Designing a minibinder against a Sphingobacterium lumazine-binding protein

The target, a lumazine-binding protein from Sphingobacterium, or possibly one domain of it, poses a problem of mixed chemistry. The site spans a helix, several strands and their connecting loops, with aromatic and aliphatic side chains lying beside charged ones. A binder has to cover the greasy surface without burying polar groups that then lack a partner. Nothing here has been tested at the bench: the structures and all changes in binding are computed.

The target sequence is: MKTLVKTFVATAMIAISTCSMASVKPEERNLITADLAIDEYVGAMTEGQVANLDRLFTSDFNQKICGKQDLNHSRSEMIEFLKKQKGIKMNCKTTTQIVEELPDYAIAKVTMQFDGFSKTDLITLVKENGAWKISKSVNSYK

The starting binder, a helical protein of 90 residues, is: NEIIELIKKLSDYELGELLDQVLFMLFKLIKKTKDEEEKEKLEKAKKKIREAFNAPSPKRKEAFPDILEEFSDEILPKIIKKIKAILGED

Predicted complex (target, then binder):
Amino acid sequence: MKTLVKTFVATAMIAISTCSMASVKPEERNLITADLAIDEYVGAMTEGQVANLDRLFTSDFNQKICGKQDLNHSRSEMIEFLKKQKGIKMNCKTTTQIVEELPDYAIAKVTMQFDGFSKTDLITLVKENGAWKISKSVNSYK
Amino acid sequence: NEIIELIKKLSDYELGELLDQVLFMLFKLIKKTKDEEEKEKLEKAKKKIREAFNAPSPKRKEAFPDILEEFSDEILPKIIKKIKAILGED
């Protein structure tokens, strides 16, 4: 099994945003690549970063939790949940892997490794009007 | 206590799944609850679930007695049902 460890250094792709703590935050429309949208999603899920949630998800976004019961979270439920988590950092190591990338479509695997278990989030991204957005999330655990 | 015995049966990743499911359940219940006292207990339980999520693996199961103290008799059966579903027992 190949484990890709992607050091989450948003600044490597956006050098001017390395100073976000001082005065500069990522622009709301800097989601011009799938990688940037994935980084924004991971920041929302694991670091409590909520500035771009309305632009991050497609209108028909849905999250599914794999298991014996079908569990689904709508776009509005996900956004409201994440806003309630503002500023809360999850104690996990995150890795990302782009599984497929086409000009307007991508599939990525986000693995959040906690102590003793991991949460895998398989996300679908689409490009709409020049901006990448998350259209689907499927969670499972290991 | 039935819940504690069920929690002992969970693997580490099954416990993680339970914590995640309970966290979202609490989020939804808090939105629906009009009783301020009950809402406050639910918020407290949610905080404890989040802390357990971030805790070292051995400490997660140890947190549950304190977490369960926040739950009413109406909520506890819902937790049992979620645990049994994760274990594949019903």

Each variant is compared with the baseline, the best design up to that point, which changes only when a variant improves on it.

We begin in the binder's second helix with D to V at position 20 and Q to I at position 21. Computed binding goes down sharply. In the baseline, D20 forms a salt bridge with target K119 and a hydrogen bond to target Y141, while Q21 rests against target L71. The variant cannot be placed reliably on the target. Valine can make neither polar bond, a plausible cause, although the two mutations are not separated.

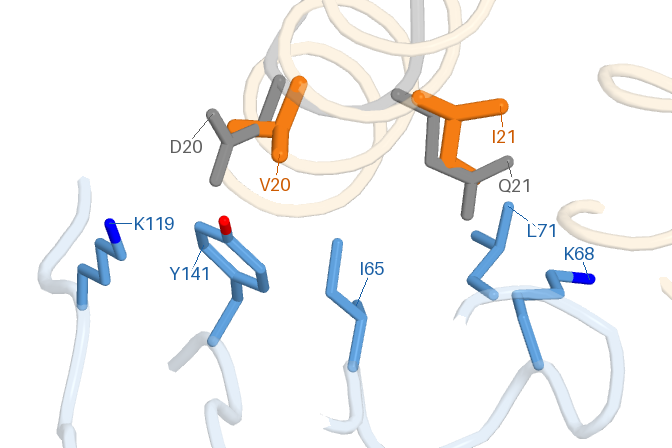
D to V at 20 and Q to I at 21 near target L71, K119 and Y141, with old side chains gray, new ones orange and target residues blue. These views use one predicted model apiece and draw its polar contacts as dashes; the discussion ignores those that don't recur across predictions.

With N to E at position 54, in the third helix, and R to K at position 60, in the fourth, the binder is predicted to bind worse. N54 lies against target M90 and exchanges hydrogen bonds with target N91, using the backbones of both residues. Glutamate touches target N91 and F114 without those bonds. Lysine keeps R60's contact with target F117 but loses its hydrogen bond to the backbone of target D115. Either loss could matter.

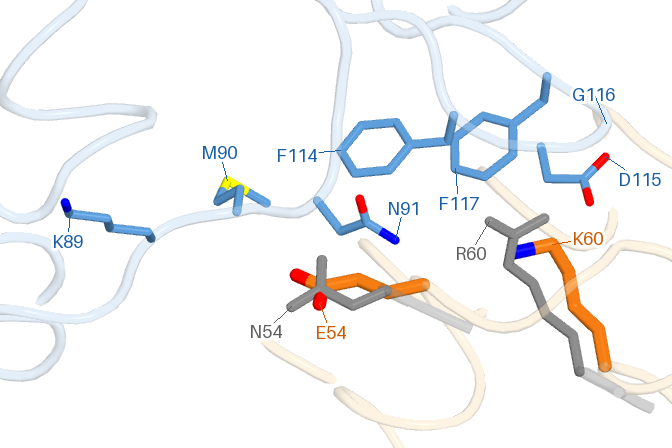
N to E at 54 and R to K at 60, with target M90, N91, F114, D115 and F117.

A single mutation, F to Y at position 24 in the second helix, makes the modelled interaction weaker. F24 sits against target H73 and F81. Tyrosine keeps H73, reaches target L71 and N72, and hydrogen-bonds to the N72 backbone, but leaves F81. The new bond apparently does not repay the lost aromatic packing.

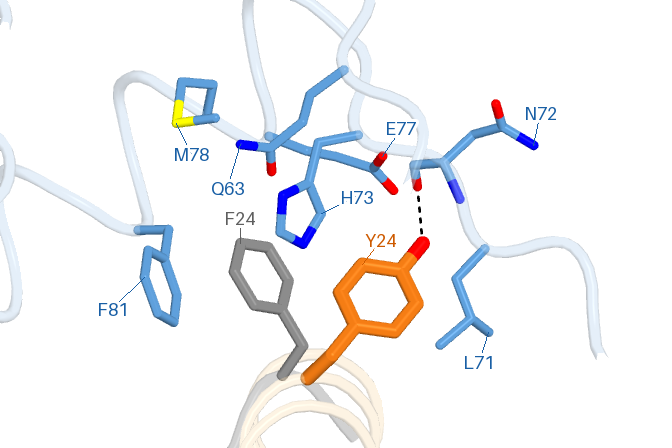
F to Y at 24, with target L71, N72, H73 and F81.

Combining N to Q at position 54 with R to I at position 60 gives a much poorer predicted binder. No dependable arrangement of the complex emerges, so we can reason only from chemistry. Glutamine holds its amide farther out than asparagine, perhaps too far for target N91, and isoline-like hydrocarbon cannot donate arginine's hydrogen bond to target D115.

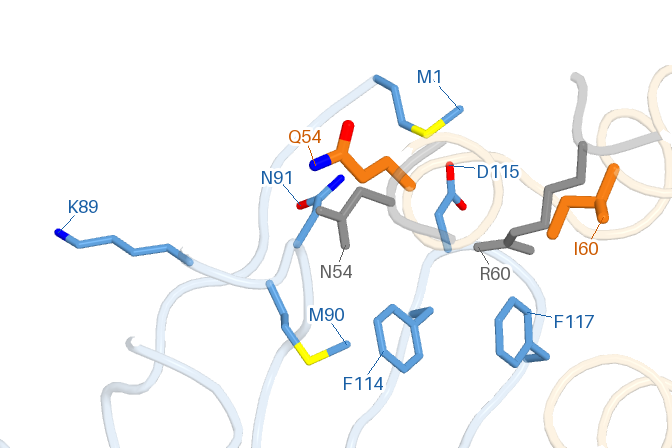
N to Q at 54 and R to I at 60, with target M90, N91, D115 and F117.

Next come F to K at position 24 and R to Y at position 60. Computed binding falls steeply, and the binder's placement is uncertain. Lysine would bring a charge to the spot where a ring meets target H73 and F81, while tyrosine would remove the guanidinium group that binds the target's D115 backbone.

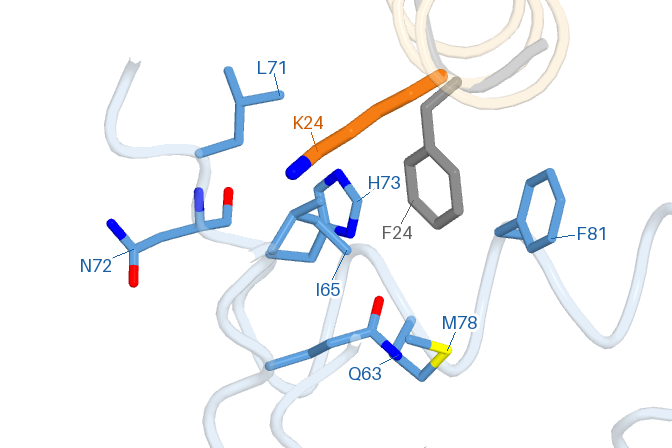
F to K at 24, with the variant laid onto the earlier design's pose near target H73, M78 and F81.

R to E at position 50, in the third helix, together with A to K at position 85, in the fifth, leaves predicted binding about the same. R50 hydrogen-bonds to target Q85 and touches target I88; glutamate only grazes them. The binder's new lysine touches target Q69, as alanine does. Elsewhere, binder K46 gains a hydrogen bond to target Q85 and binder Q21 gains one to Q69, which may compensate. Neither mutation is kept.

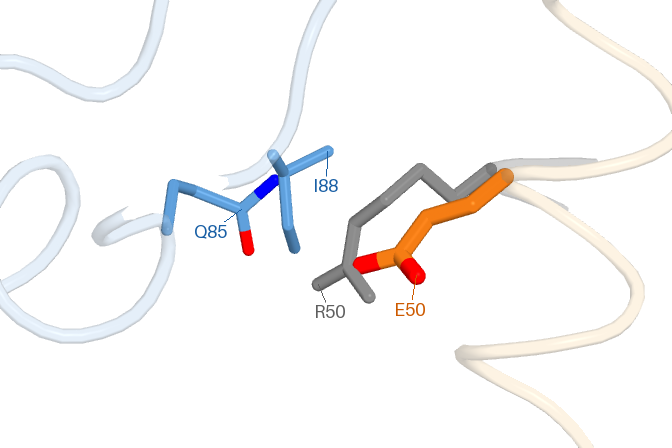
R to E at 50, with target Q85 and I88.

The variant with D to R at position 20 and R to E at position 60 is predicted to bind worse. It also sits differently on the target: R20 now meets target Y105, I107 and L122, and E60 has no lasting contact. Both charge reversals look unsuited to the original arrangement, where arginine would face target K119 and glutamate would approach target D115.

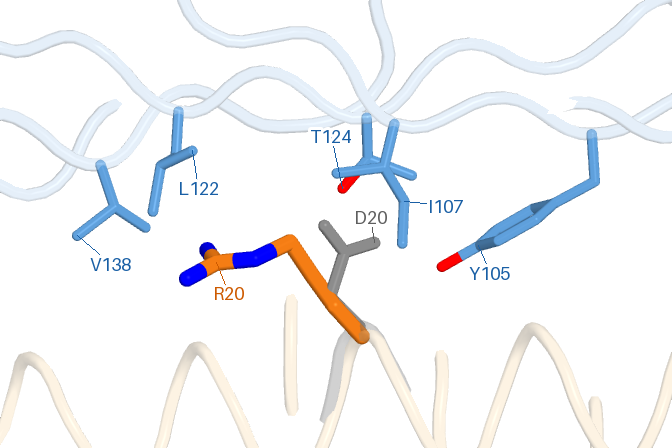
D to R at 20, with the old binder laid onto the new pose near target Y105, I107 and L122.

When F to Y at position 24 is paired with R to S at position 60, the modelled interaction gets much weaker. No trustworthy complex is found. Since the tyrosine alone does less harm, the extra damage points to position 60, where serine is probably too short to reach target D115 and F117.

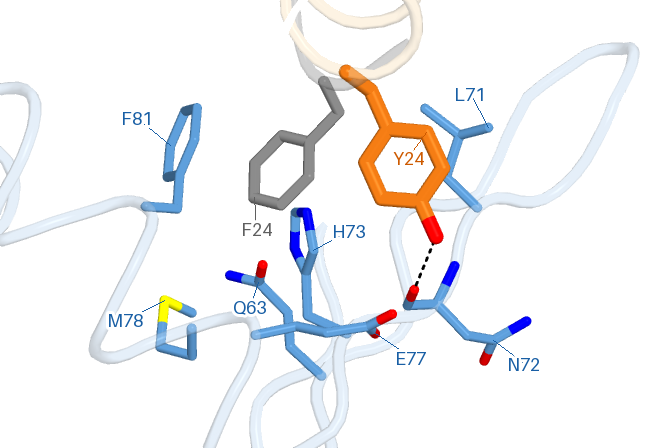
F to Y at 24, with target N72, H73 and F81.

Y to N at position 13, in the second helix, plus N to H at position 54 yields a poorer predicted binder. Y13 lies against target Y141 and K142. Asparagine gives up Y141, touches target F117 and hydrogen-bonds to the K142 backbone. Histidine preserves position 54's contacts with target M90 and N91, though binder R50 loses its bond to target Q85. The missing ring at 13 is a suspect, but is not tested alone.

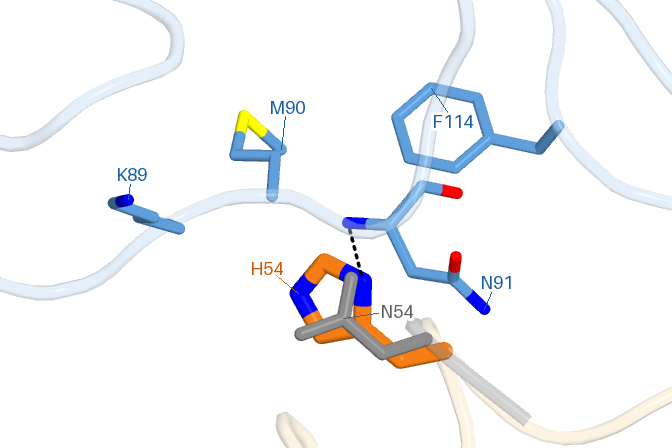
N to H at 54, with target M90 and N91.

Computed binding is essentially unchanged by E to T at position 17, in the second helix, and R to Y at position 50. Threonine keeps little of E17's contact with target Y141. Tyrosine retains the hydrogen bond to target Q85 and spreads across target I88 and M90. A loss and a gain may cancel, or both may be minor. The baseline stands.

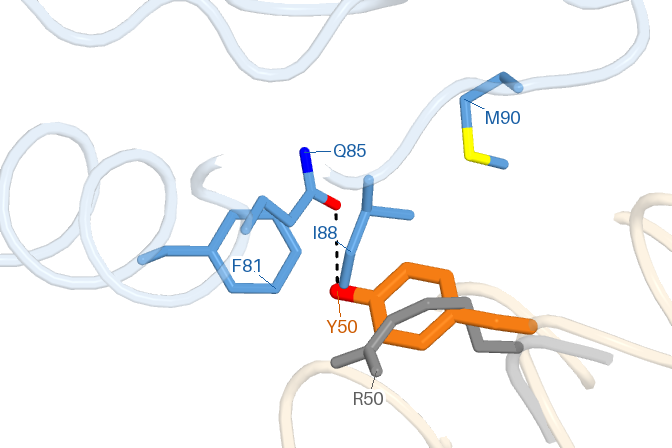
R to Y at 50, with target Q85, I88 and M90.

With F to N at position 27, in the second helix, and S to Y at position 57, in the fourth, the design is predicted to bind far worse. F27 covers target E80, F81 and K84, whereas asparagine touches only K84. Position 57 still hydrogen-bonds to target D115 through its own backbone. New contacts with target K68, Q69 and E77 do not rescue the variant. Lost nonpolar cover on F81 is a likely contributor, though the bulky tyrosine may share the blame.

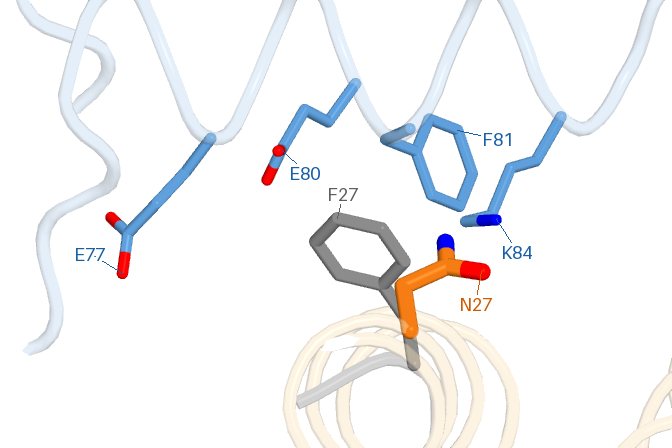
F to N at 27, with target E80, F81 and K84.

P to H at position 56, in a binder loop, makes no real difference to predicted binding. Proline just brushes target D115, and histidine hydrogen-bonds to it. Such a bond may gain little when water can serve both partners equally well. The mutation is dropped.

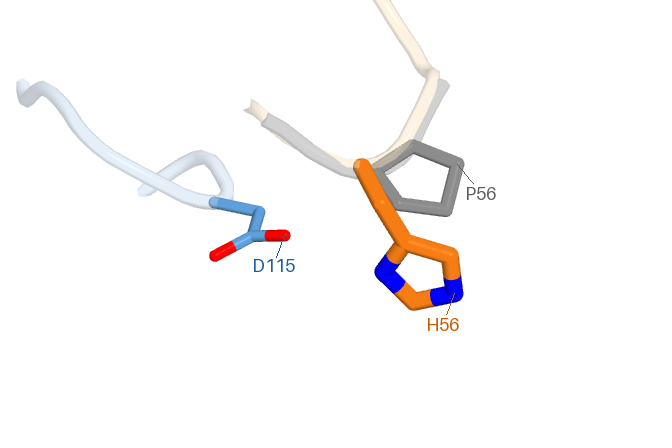
P to H at 56, with target D115.

F to Y at position 27 with R to P at position 60 sends computed binding far down. The complex is too uncertain to read. Tyrosine adds a hydroxyl beside the target's helix, while proline removes arginine's contacts with target D115 and F117 and may distort the binder's fourth helix.

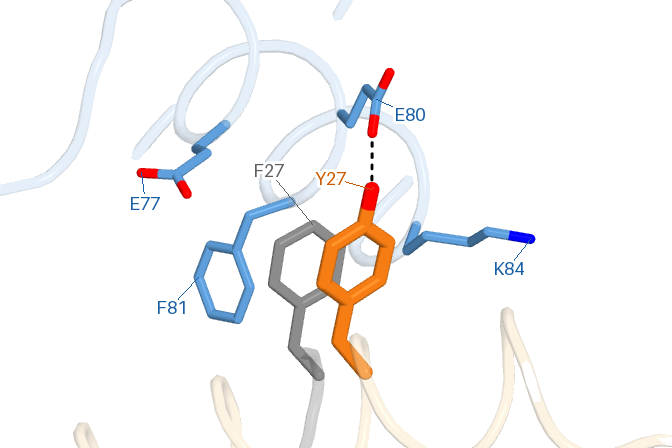
F to Y at 27, with target E80, F81 and K84.

On its own, F to V at position 27 is predicted to bind better. Valine touches the same target residues, E80, F81 and K84, and binder A85 loses contact with target Q69. These contacts do not explain the gain; perhaps a compact nonpolar group fits the target's helix more comfortably. V27 enters the baseline.

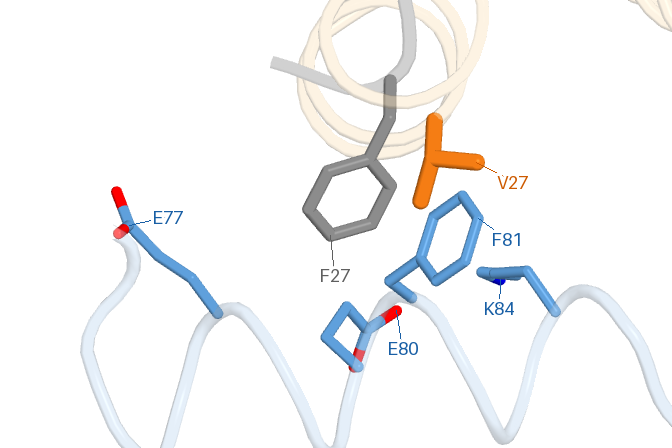
F to V at 27, with target E80, F81 and K84.

D to G at position 20 and F to Y at position 53, in the third helix, make this new baseline a far poorer predicted binder. Glycine loses the salt bridge to target K119 and the hydrogen bond to target Y141, and tends to destabilize helices. Tyrosine keeps F53's contacts with target M90, F114 and F117 and adds a hydrogen bond to Y141, which is evidently not enough.

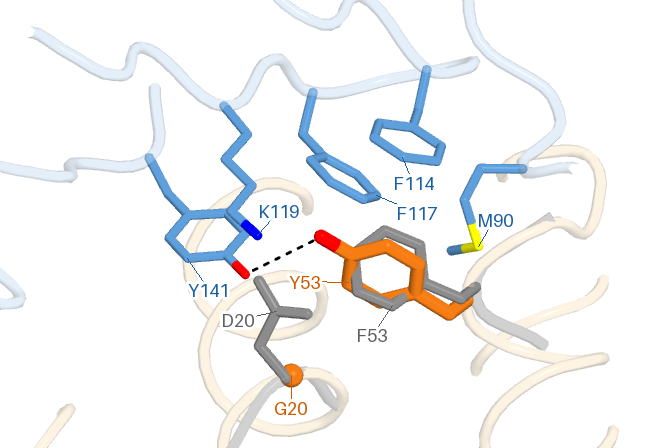
F to Y at 53 and D to G at 20, with target M90, F114, F117, K119 and Y141.

With Y to H at position 13 and F to Y at position 53, computed binding goes up. Histidine keeps a ring against target Y141 and K142. Y53 holds its nonpolar contacts and now hydrogen-bonds to target K119. Both mutations are carried forward, and the credit cannot be divided. Because Y53 is tolerated here, the previous variant's decline probably stems from losing D20.

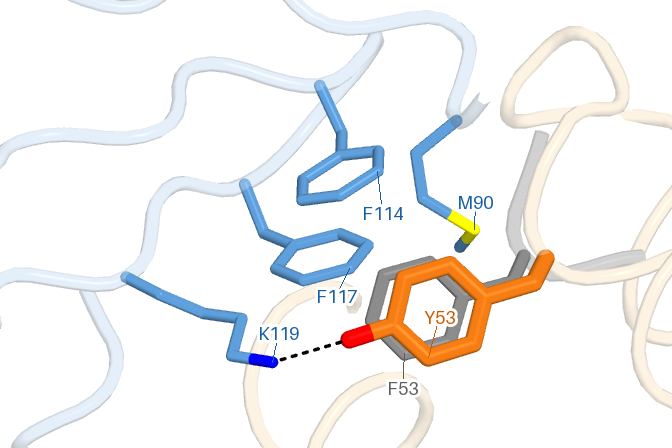
F to Y at 53, with target M90, F114, F117 and K119.

V to A at position 27 with R to L at position 60 makes the modelled interaction weaker. Alanine touches target E80 and K84 but no longer reaches F81, and leucine finds no steady partner. Binder Y53 loses its bond to target K119, and binder S57 leaves target D115. New contacts with target E77 and K84 seem insufficient to offset these losses.

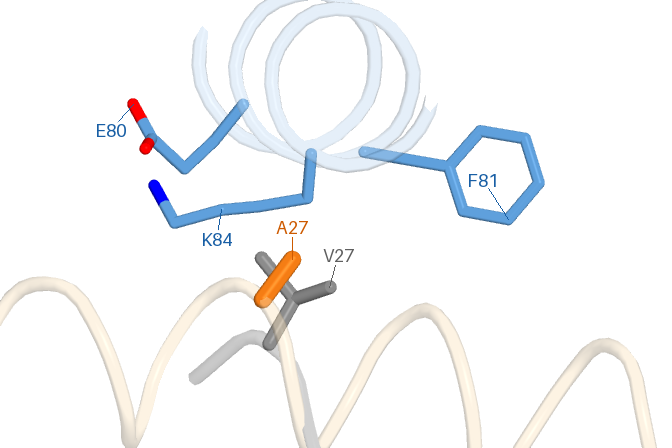
V to A at 27, with target E80, F81 and K84.

K to Y at position 46, in the third helix, and S to A at position 57 produce a better predicted binder. K46 scarcely meets target K84, whereas tyrosine lies against it and hydrogen-bonds to its backbone. Binder E43 gains a salt bridge to K84, perhaps helped by the removal of a nearby positive charge, while binder L23 leaves target F81. Alanine keeps the backbone bond to target D115 and generally suits helices. Both mutations are kept, with their separate effects unknown.

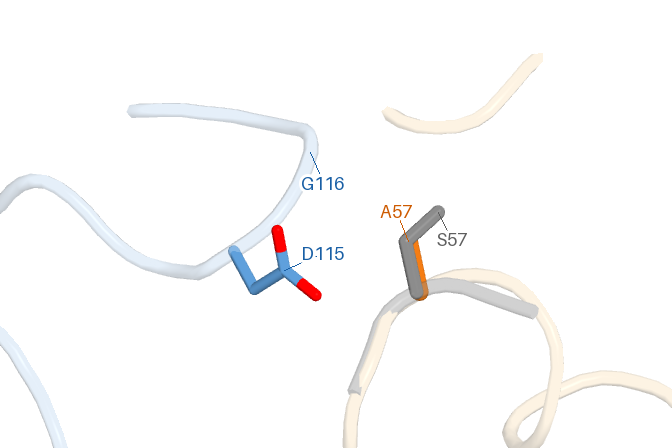
S to A at 57, with target D115 and G116.

This design is the best overall. It carries H13, V27, Y46, Y53 and A57, has a confidently modelled interface, and is predicted to bind far better than the start.

Its sequence is: NEIIELIKKLSDHELGELLDQVLFMLVKLIKKTKDEEEKEKLEKAYKKIREAYNAPAPKRKEAFPDILEEFSDEILPKIIKKIKAILGED

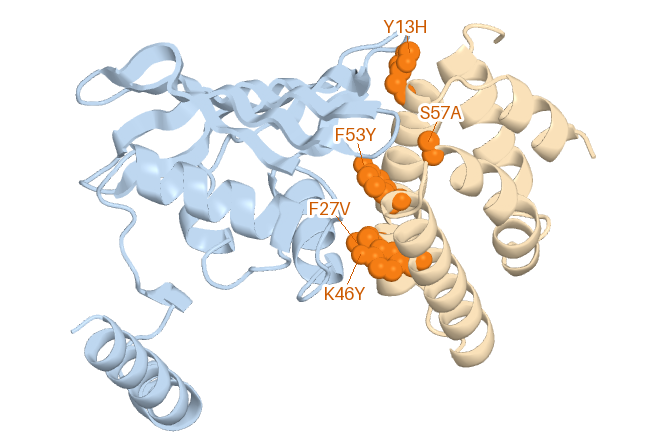
The whole final complex, with the target pale blue, the binder pale orange and side chains that differ from the start as orange spheres.

For this target, the predictions favor nonpolar cover flanked by well-placed polar groups. Target F81 is best met by phenylalanine at binder position 24 and a compact hydrophobe, valine, at 27, with binder K28 and K31 pairing with target E77 and E80 alongside. Target M90, F114 and F117 take an aromatic ring at 53, whose hydroxyl can reach target K119. The apparent polar anchors are binder D20 for target K119 and Y141, N54 for target N91, and R60 for target D115 and F117. Every variant replacing one of these fares worse, though each also carries a second mutation.

The best design also has a ring at 13, tyrosine at 46 against target K84, and a small residue at 57, while positions 17, 50, 56 and 85 appear more forgiving. The predictions argue against removing or reversing the charges at 20 and 60, putting polar groups at 24, making 27 polar or too short to reach F81, and trading established packing for an extra hydrogen bond.